# Substitutions in a minibinder against a Streptomyces IS200-like protein

A tryptophan, set in a helix between a second tryptophan and an arginine, is the most distinctive residue of the site considered here. The target is a transposase IS200-like domain-containing protein from Streptomyces, possibly represented by a single domain, and the binder is a 93-residue miniprotein. All structures and outcomes are computational predictions, untested by experiment.

Target sequence: MLVQARVDGDHLLVQLPGRLAFAARQRTLNVSLEPVAEVRVEPSWWRALRIGAPGRHYRFRPGRWCAGQLRHARGRDFVALMENHPALVIDFDHWQSPYVRLALSVGNPHGLAALLRDRAGRLGGTPADDAPCDAN

Starting binder: MEKLTFKEVQKGLGENANNFFKVAMVVKDGLSEEDKEEALDTLILMIKSSEKAREMFKKILETPDENVDFSEIGLDAEDIKKLKALIKEALNQ

The predicted pose of the binder on its target:
Amino acid sequence: MLVQARVDGDHLLVQLPGRLAFAARQRTLNVSLEPVAEVRVEPSWWRALRIGAPGRHYRFRPGRWCAGQLRHARGRDFVALMENHPALVIDFDHWQSPYVRLALSVGNPHGLAALLRDRAGRLGGTPADDAPCDAN
Amino acid sequence: MEKLTFKEVQKGLGENANNFFKVAMVVKDGLSEEDKEEALDTLILMIKSSEKAREMFKKILETPDENVDFSEIGLDAEDIKKLKALIKEALNQ
Repeated sequence: MLVQARVDGDHLLVQLPGRLAFAARQRTLNVSLEPVAEVRVEPSWWRALRIGAPGRHYRFRPGRWCAGQLRHARGRDFVALMENHPALVIDFDHWQSPYVRLALSVGNPHGLAALLRDRAGRLGGTPADDAPCDAN
Repeated sequence: MEKLTFKEVQKGLGENANNFFKVAMVVKDGLSEEDKEEALDTLILMIKSSEKAREMFKKILETPDENVDFSEIGLDAEDIKKLKALIKEALNQ
């Protein structure tokens, strides 16, 4: 069973399956979508893992799954990943979030990514700030 | 015959096991030279910051290829040769 995630108003509600919930010592997450900076789907799930040190509640079954917190120089990531499933990756850009990244193995990652981008209150500044120049 | 498995390496690496797993995945499934450069840098950092990691990497290199069994995470014999080459490069830094 995969991670369940749904948008509820301005929040993302995440429910971990039993194995991952036990490993992370956490059944649910409720995070604000306001600090969301980027949402993408990572086809190779291990690429969603950043170099870092395990937090207090992190478990890792190599080649199978991992769940919990990883610490690194830019903050903490929460991961709940299962082998052979694309990862929904959500990056946050503010201290208002307990995590700078969520990386989740969800059933419909592309659909949820599209919904999150629409609901996150615009993921960036004006269209010209980071956009490539048009060929004109 | 006793094999060196990824589970045993994981125990020896402790907190570095997740980072070494990512290095192994780059060897197995890496898509770019940038991934490979990051993997080498990660190994170098582990070696410089952890005596346990340095000793485990030496143990891996000293173990004959046919006795290194990382099939649990999907590495085959060719992957083991590539991984050892990368570890050897990192230890020579």

In the starting model, binder helix 2 runs past that tryptophan, Trp46, and also meets target Trp45, Leu49, Ile51, Gly52, Tyr58 and Phe60. Binder helix 1 lies against target Phe60 and Pro62, while Asp35 on helix 3 forms a salt bridge with target Arg47. Each candidate is made from, and compared with, the best design so far, called the baseline.

## Glu72→Val

Glu72→Val outperforms the starting design in silico and becomes the baseline. Both side chains at this binder loop position only graze target Pro62 and Gly63, and elsewhere binder Phe21 loses its packing against Gly63. These contacts do not explain the gain.

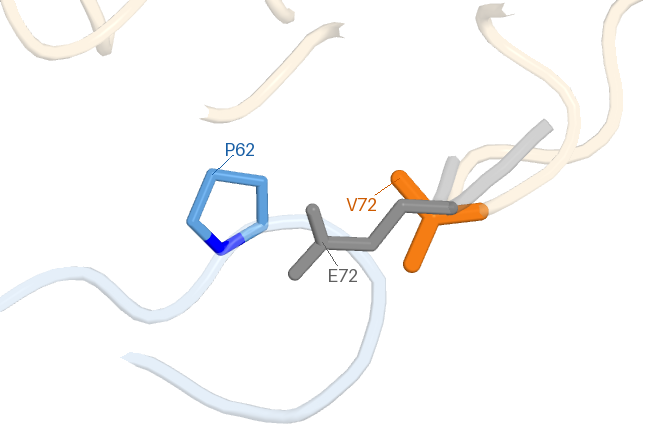
Glu72→Val, with the old side chain in gray, the new one in orange and target Pro62 in blue. In every panel, a dashed line is a polar contact in that particular model; the text follows the consensus of the predictions, so the two can differ.

## Leu31→Tyr

Leu31→Tyr is predicted to be harmless but brings no advantage, so it is not retained. Leucine in this binder loop scarcely reaches target Arg47, whereas tyrosine rests against it. Aromatic rings often pair well with arginine, yet an added contact need not improve a design.

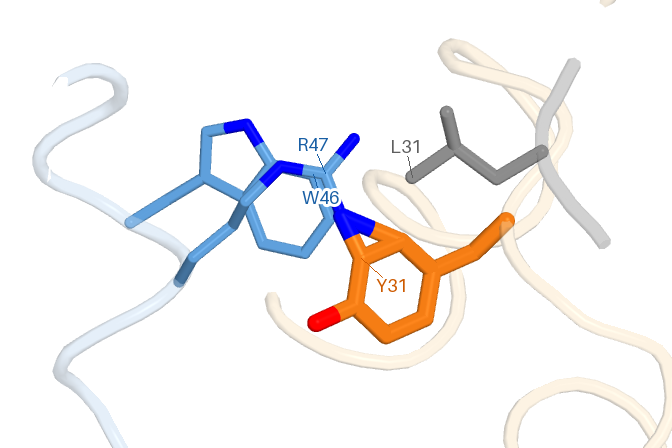
Leu31→Tyr beside target Trp46 and Arg47.

## Gln10→Phe

Gln10→Phe is a predicted loss. Glutamine on binder helix 1 hydrogen-bonds to the backbone of target Phe60 and lies against Pro62. Phenylalanine touches both residues but cannot make the bond, which suggests that nonpolar contact does not compensate for losing a well-placed amide.

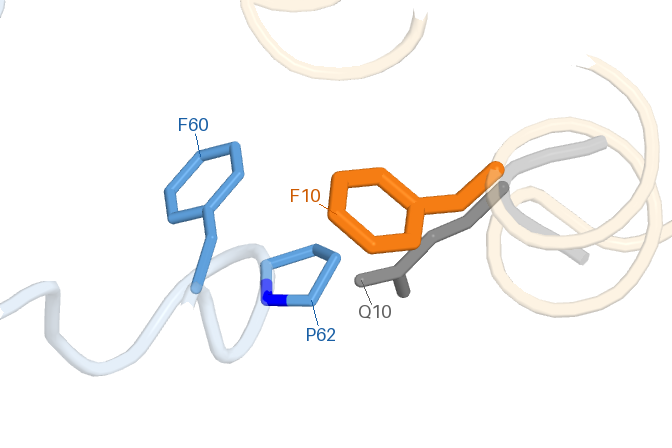
Gln10→Phe with target Phe60 and Pro62.

## Phe6→Leu

The Phe6→Leu candidate underperforms in silico. Both residues reach from binder helix 1 to target Pro62, so the partner is unchanged. An aromatic face stacks favorably on a proline ring, and the smaller, aliphatic leucine probably reproduces that fit only in part.

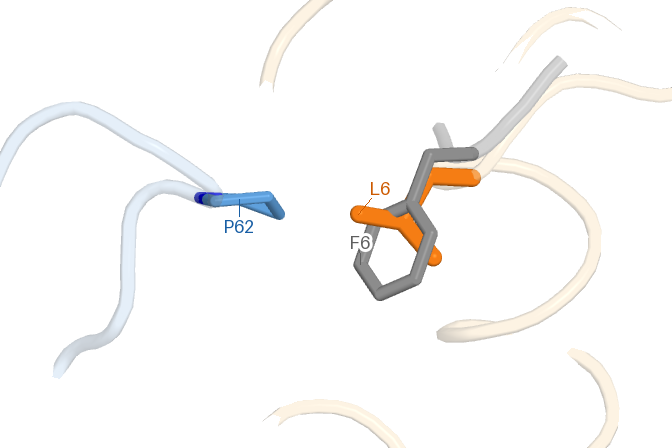
Phe6→Leu next to target Pro62.

## Asp29→Met

Asp29→Met is predicted to weaken binding. Aspartate on binder helix 2 lies against target Trp46, as does methionine, so the contacts leave the result unexplained. One possibility is that a negative charge suits the neighborhood of target Arg47.

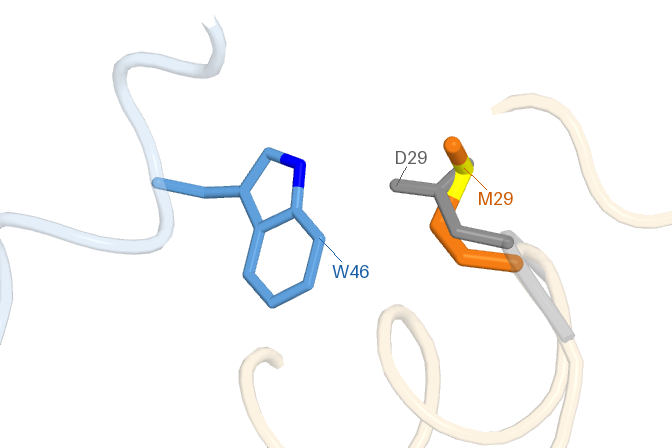
Asp29→Met alongside target Trp46.

## Lys22→Ala

Lys22→Ala produces a large predicted loss. Lysine on binder helix 2 contacts target Trp46, Leu49 and Ile51 and hydrogen-bonds to the Leu49 backbone. With alanine, the binder can no longer be placed reliably on the target. Lysine seems to serve this loop both with its nonpolar stem and with its amino group, and a methyl group replaces neither.

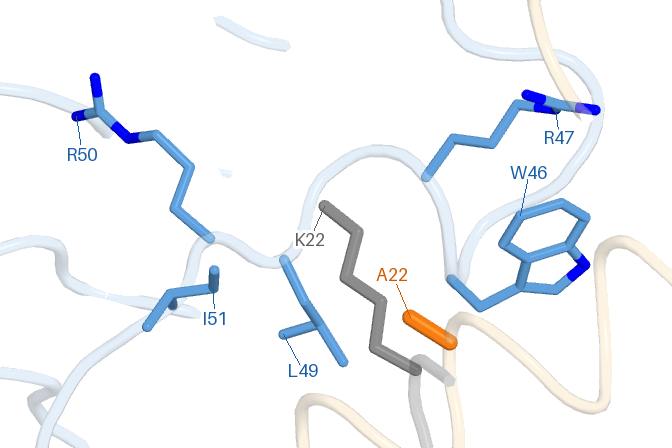
Lys22→Ala among target Trp46, Arg47, Leu49, Arg50 and Ile51.

## Phe21→Gln

Phe21→Gln is predicted to be harmful. In the baseline, this phenylalanine on binder helix 2 nestles among target Trp45, Trp46, Leu49 and Phe60. Glutamine keeps only Phe60 from that group, turning instead to Pro62 and a hydrogen bond with the Gly63 backbone. Binder Gln10 also loses its bond to the Phe60 backbone. The new polar contact appears a poor exchange for filling a hydrophobic cluster.

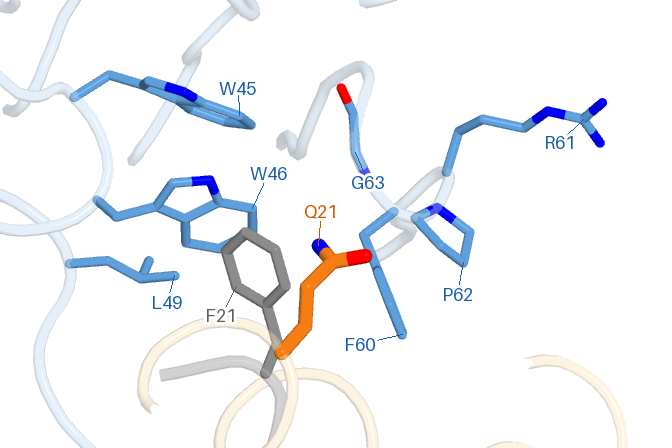
Phe21→Gln with target Trp45, Trp46, Leu49 and the stretch from Phe60 to Gly63.

## Phe21→Asn

Phe21→Asn underperforms by a wide margin in silico. The model finds no trustworthy arrangement of the complex, so no new contacts can be assigned. Asparagine is polar like glutamine but shorter, and presumably leaves still more of the space among target Trp45, Trp46, Leu49 and Phe60 empty.

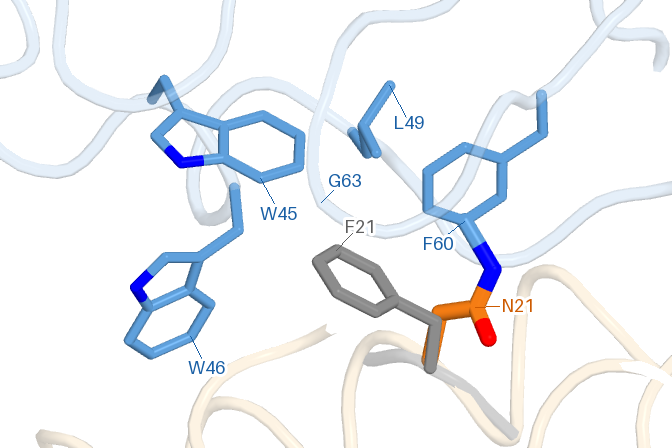
Phe21→Asn amid target Trp45, Trp46, Leu49, Phe60 and Gly63.

## Phe21→Ile

Phe21→Ile is predicted to weaken binding greatly. Isoleucine retains target Phe60 but gives up Trp45, Trp46 and Leu49, and binder Asn18 ceases to pack against target Tyr58. Hydrophobicity alone is evidently insufficient, since glutamine costs less. Together, the variants suggest that this position needs the reach and flat shape of a ring, and Phe21 stays.

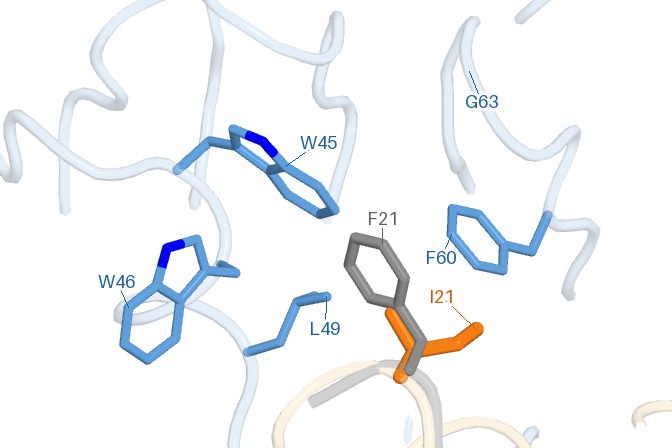
Phe21→Ile with target Trp45, Trp46, Leu49, Phe60 and Gly63.

## Phe6→Asp

A predicted loss follows from Phe6→Asp. Unlike the ring that lies on target Pro62, aspartate makes no persistent contact with the target. Binder Gln10 gains packing against target Phe60, but binder Phe21 loses Trp45 and Leu49, hinting that the helix 1 ring also helps to seat helix 2.

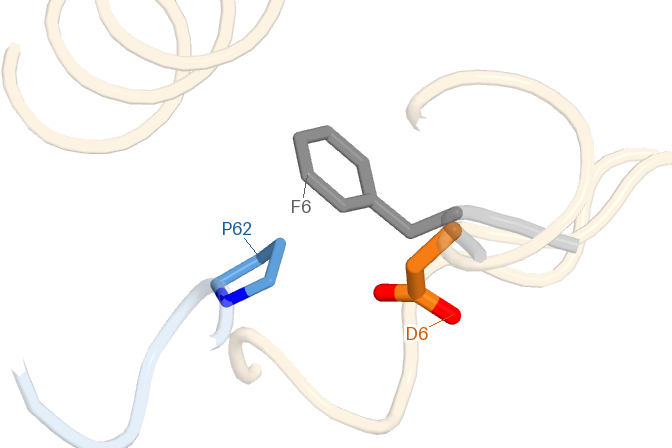
Phe6→Asp shown with target Pro62.

## Met25→Val

Met25→Val is predicted to be very harmful. Methionine on binder helix 2 leans on target Trp46, whereas the valine candidate has no dependable bound orientation. A long, flexible thioether can mold itself to an indole ring; valine probably falls short of it, and is also less suited to a helix.

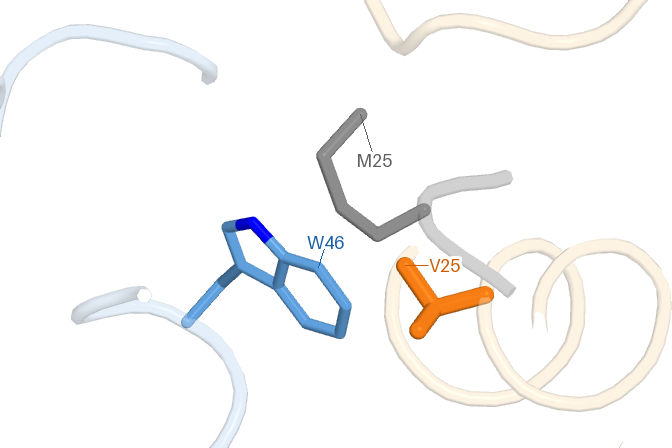
Met25→Val beside target Trp46.

## Ala17→Ile

Ala17→Ile is neutral in silico, and the baseline keeps alanine. The small side chain on binder helix 2 only brushes target Phe60, while isoleucine makes fuller contact. The position appears to have room for bulk without rewarding it.

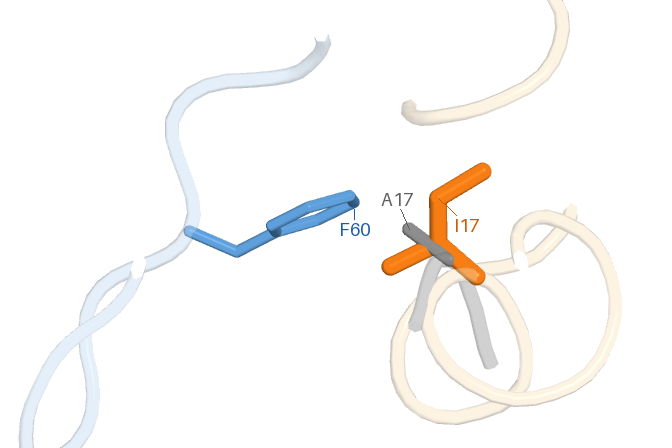
Ala17→Ile near target Phe60.

## Val26→Lys

Val26→Lys gives a large predicted gain and is carried forward. Both residues contact target Trp46 from binder helix 2, but their neighbors change: binder Asp29 gains a salt bridge with target Arg47, and binder Lys22 no longer packs against Trp46 or Ile51. A longer side chain with a stronger helical preference may settle better along the tryptophan and help that salt bridge to form. This comparison does not separate shape from charge.

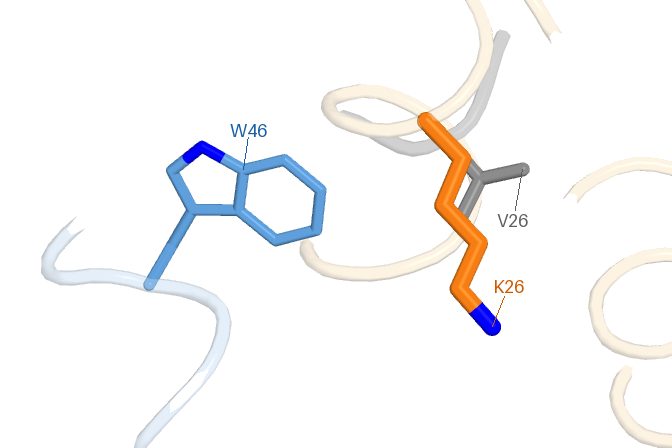
Val26→Lys next to target Trp46.

## Phe6→Ile

Phe6→Ile falls far below the new baseline in silico. Isoleucine still meets target Pro62, and binder Phe21 now touches that proline too, so the contacts do not account for the size of the loss. As with leucine and aspartate, the missing aromatic face is a plausible cause, perhaps compounded by branching close to the helix backbone.

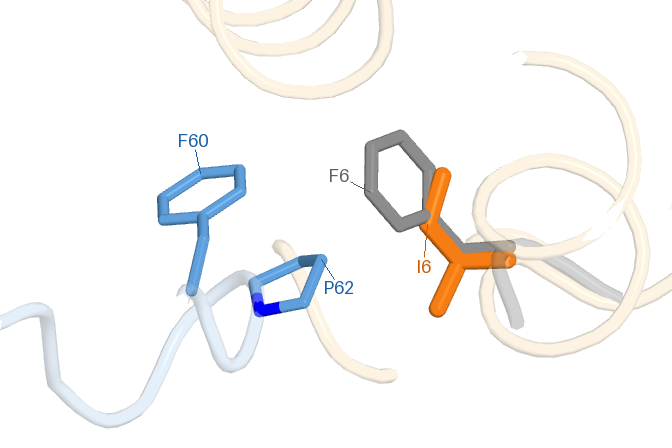
Phe6→Ile with target Phe60 and Pro62.

## Asn18→Thr

Asn18→Thr is predicted to strengthen binding and joins the baseline. Asparagine on binder helix 2 hydrogen-bonds to target Tyr58; threonine preserves that bond and adds packing against Leu49. Its hydroxyl and methyl groups seem well matched to a spot where polar and nonpolar partners lie side by side.

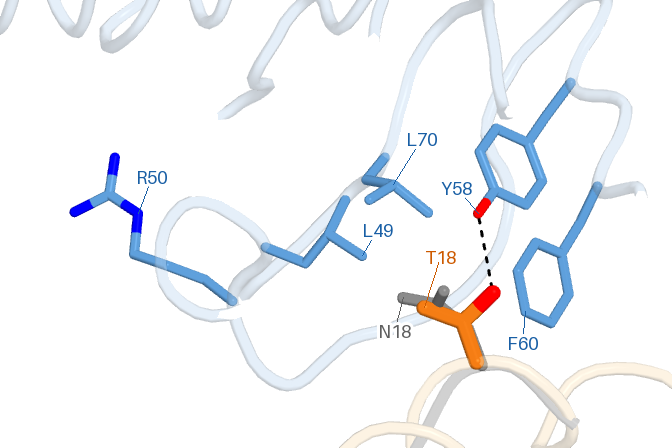
Asn18→Thr among target Leu49, Arg50, Tyr58, Phe60 and Leu70.

## Asn19→Ala

Asn19→Ala underperforms in silico and is set aside. Asparagine on binder helix 2 touches target Ile51 and hydrogen-bonds to the Gly52 backbone. Alanine keeps the Ile51 contact but has no polar group, making the lost bond the likely cause.

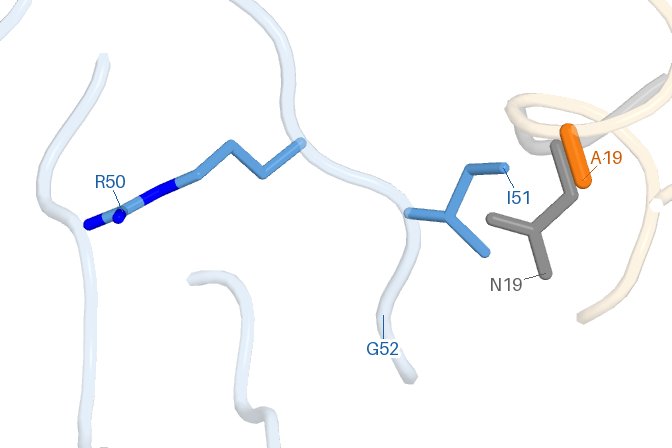
Asn19→Ala beside target Arg50, Ile51 and Gly52.

## Lys26→Leu

Lys26→Leu leaves predicted binding essentially unchanged, so lysine remains. Leucine lies against target Trp46 as lysine does. The earlier gain over valine therefore probably owes little to positive charge, and more to what lysine and leucine share: greater reach and no branch at the β-carbon.

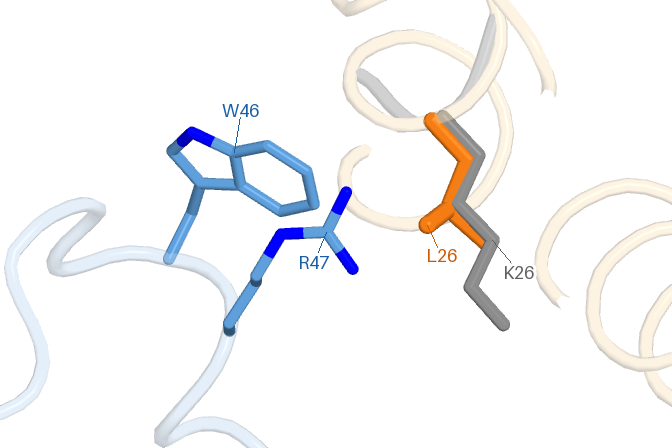
Lys26→Leu with target Trp46 and Arg47.

## The design with Asn18→Thr, Val26→Lys and Glu72→Val

The best design carries Asn18→Thr, Val26→Lys and Glu72→Val. It far outperforms the starting binder in silico, and its interface is modelled with confidence.

Final binder: MEKLTFKEVQKGLGENATNFFKVAMKVKDGLSEEDKEEALDTLILMIKSSEKAREMFKKILETPDENVDFSVIGLDAEDIKKLKALIKEALNQ

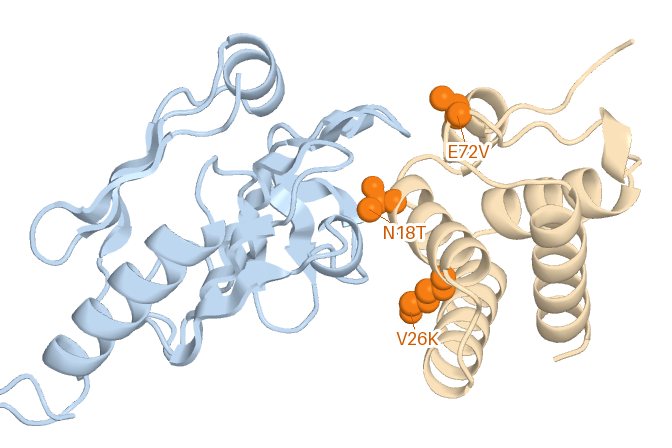
The final complex, with the target in pale blue, the binder in pale orange and the side chains that differ from the start as orange spheres.

The predictions favor an interface carried by binder helix 2. Position 21 calls for an aromatic ring that spans target Trp45, Trp46, Leu49 and Phe60. Target Trp46 is further served by methionine at binder position 25 and by lysine or leucine at 26. Aspartate is preferred to methionine at 29, where in the final model it joins binder Asp35 in pairing with target Arg47. On binder helix 1, position 6 favors phenylalanine against target Pro62, and in the nearby binder loop valine is preferred to glutamate at 72, for reasons that remain unclear.

Around this hydrophobic center, the predictions favor side chains that hydrogen-bond to the target backbone: binder Gln10 to Phe60, Asn19 to Gly52 and Lys22 to Leu49. Threonine suits binder position 18, where it engages both target Tyr58 and Leu49. The changes to avoid are those that remove the backbone bonds, shorten binder Lys22 or Met25, or replace the rings at positions 6 and 21 with aliphatic or polar side chains. The extra bulk tried at binder positions 17 and 31 is tolerated but brings no predicted gain.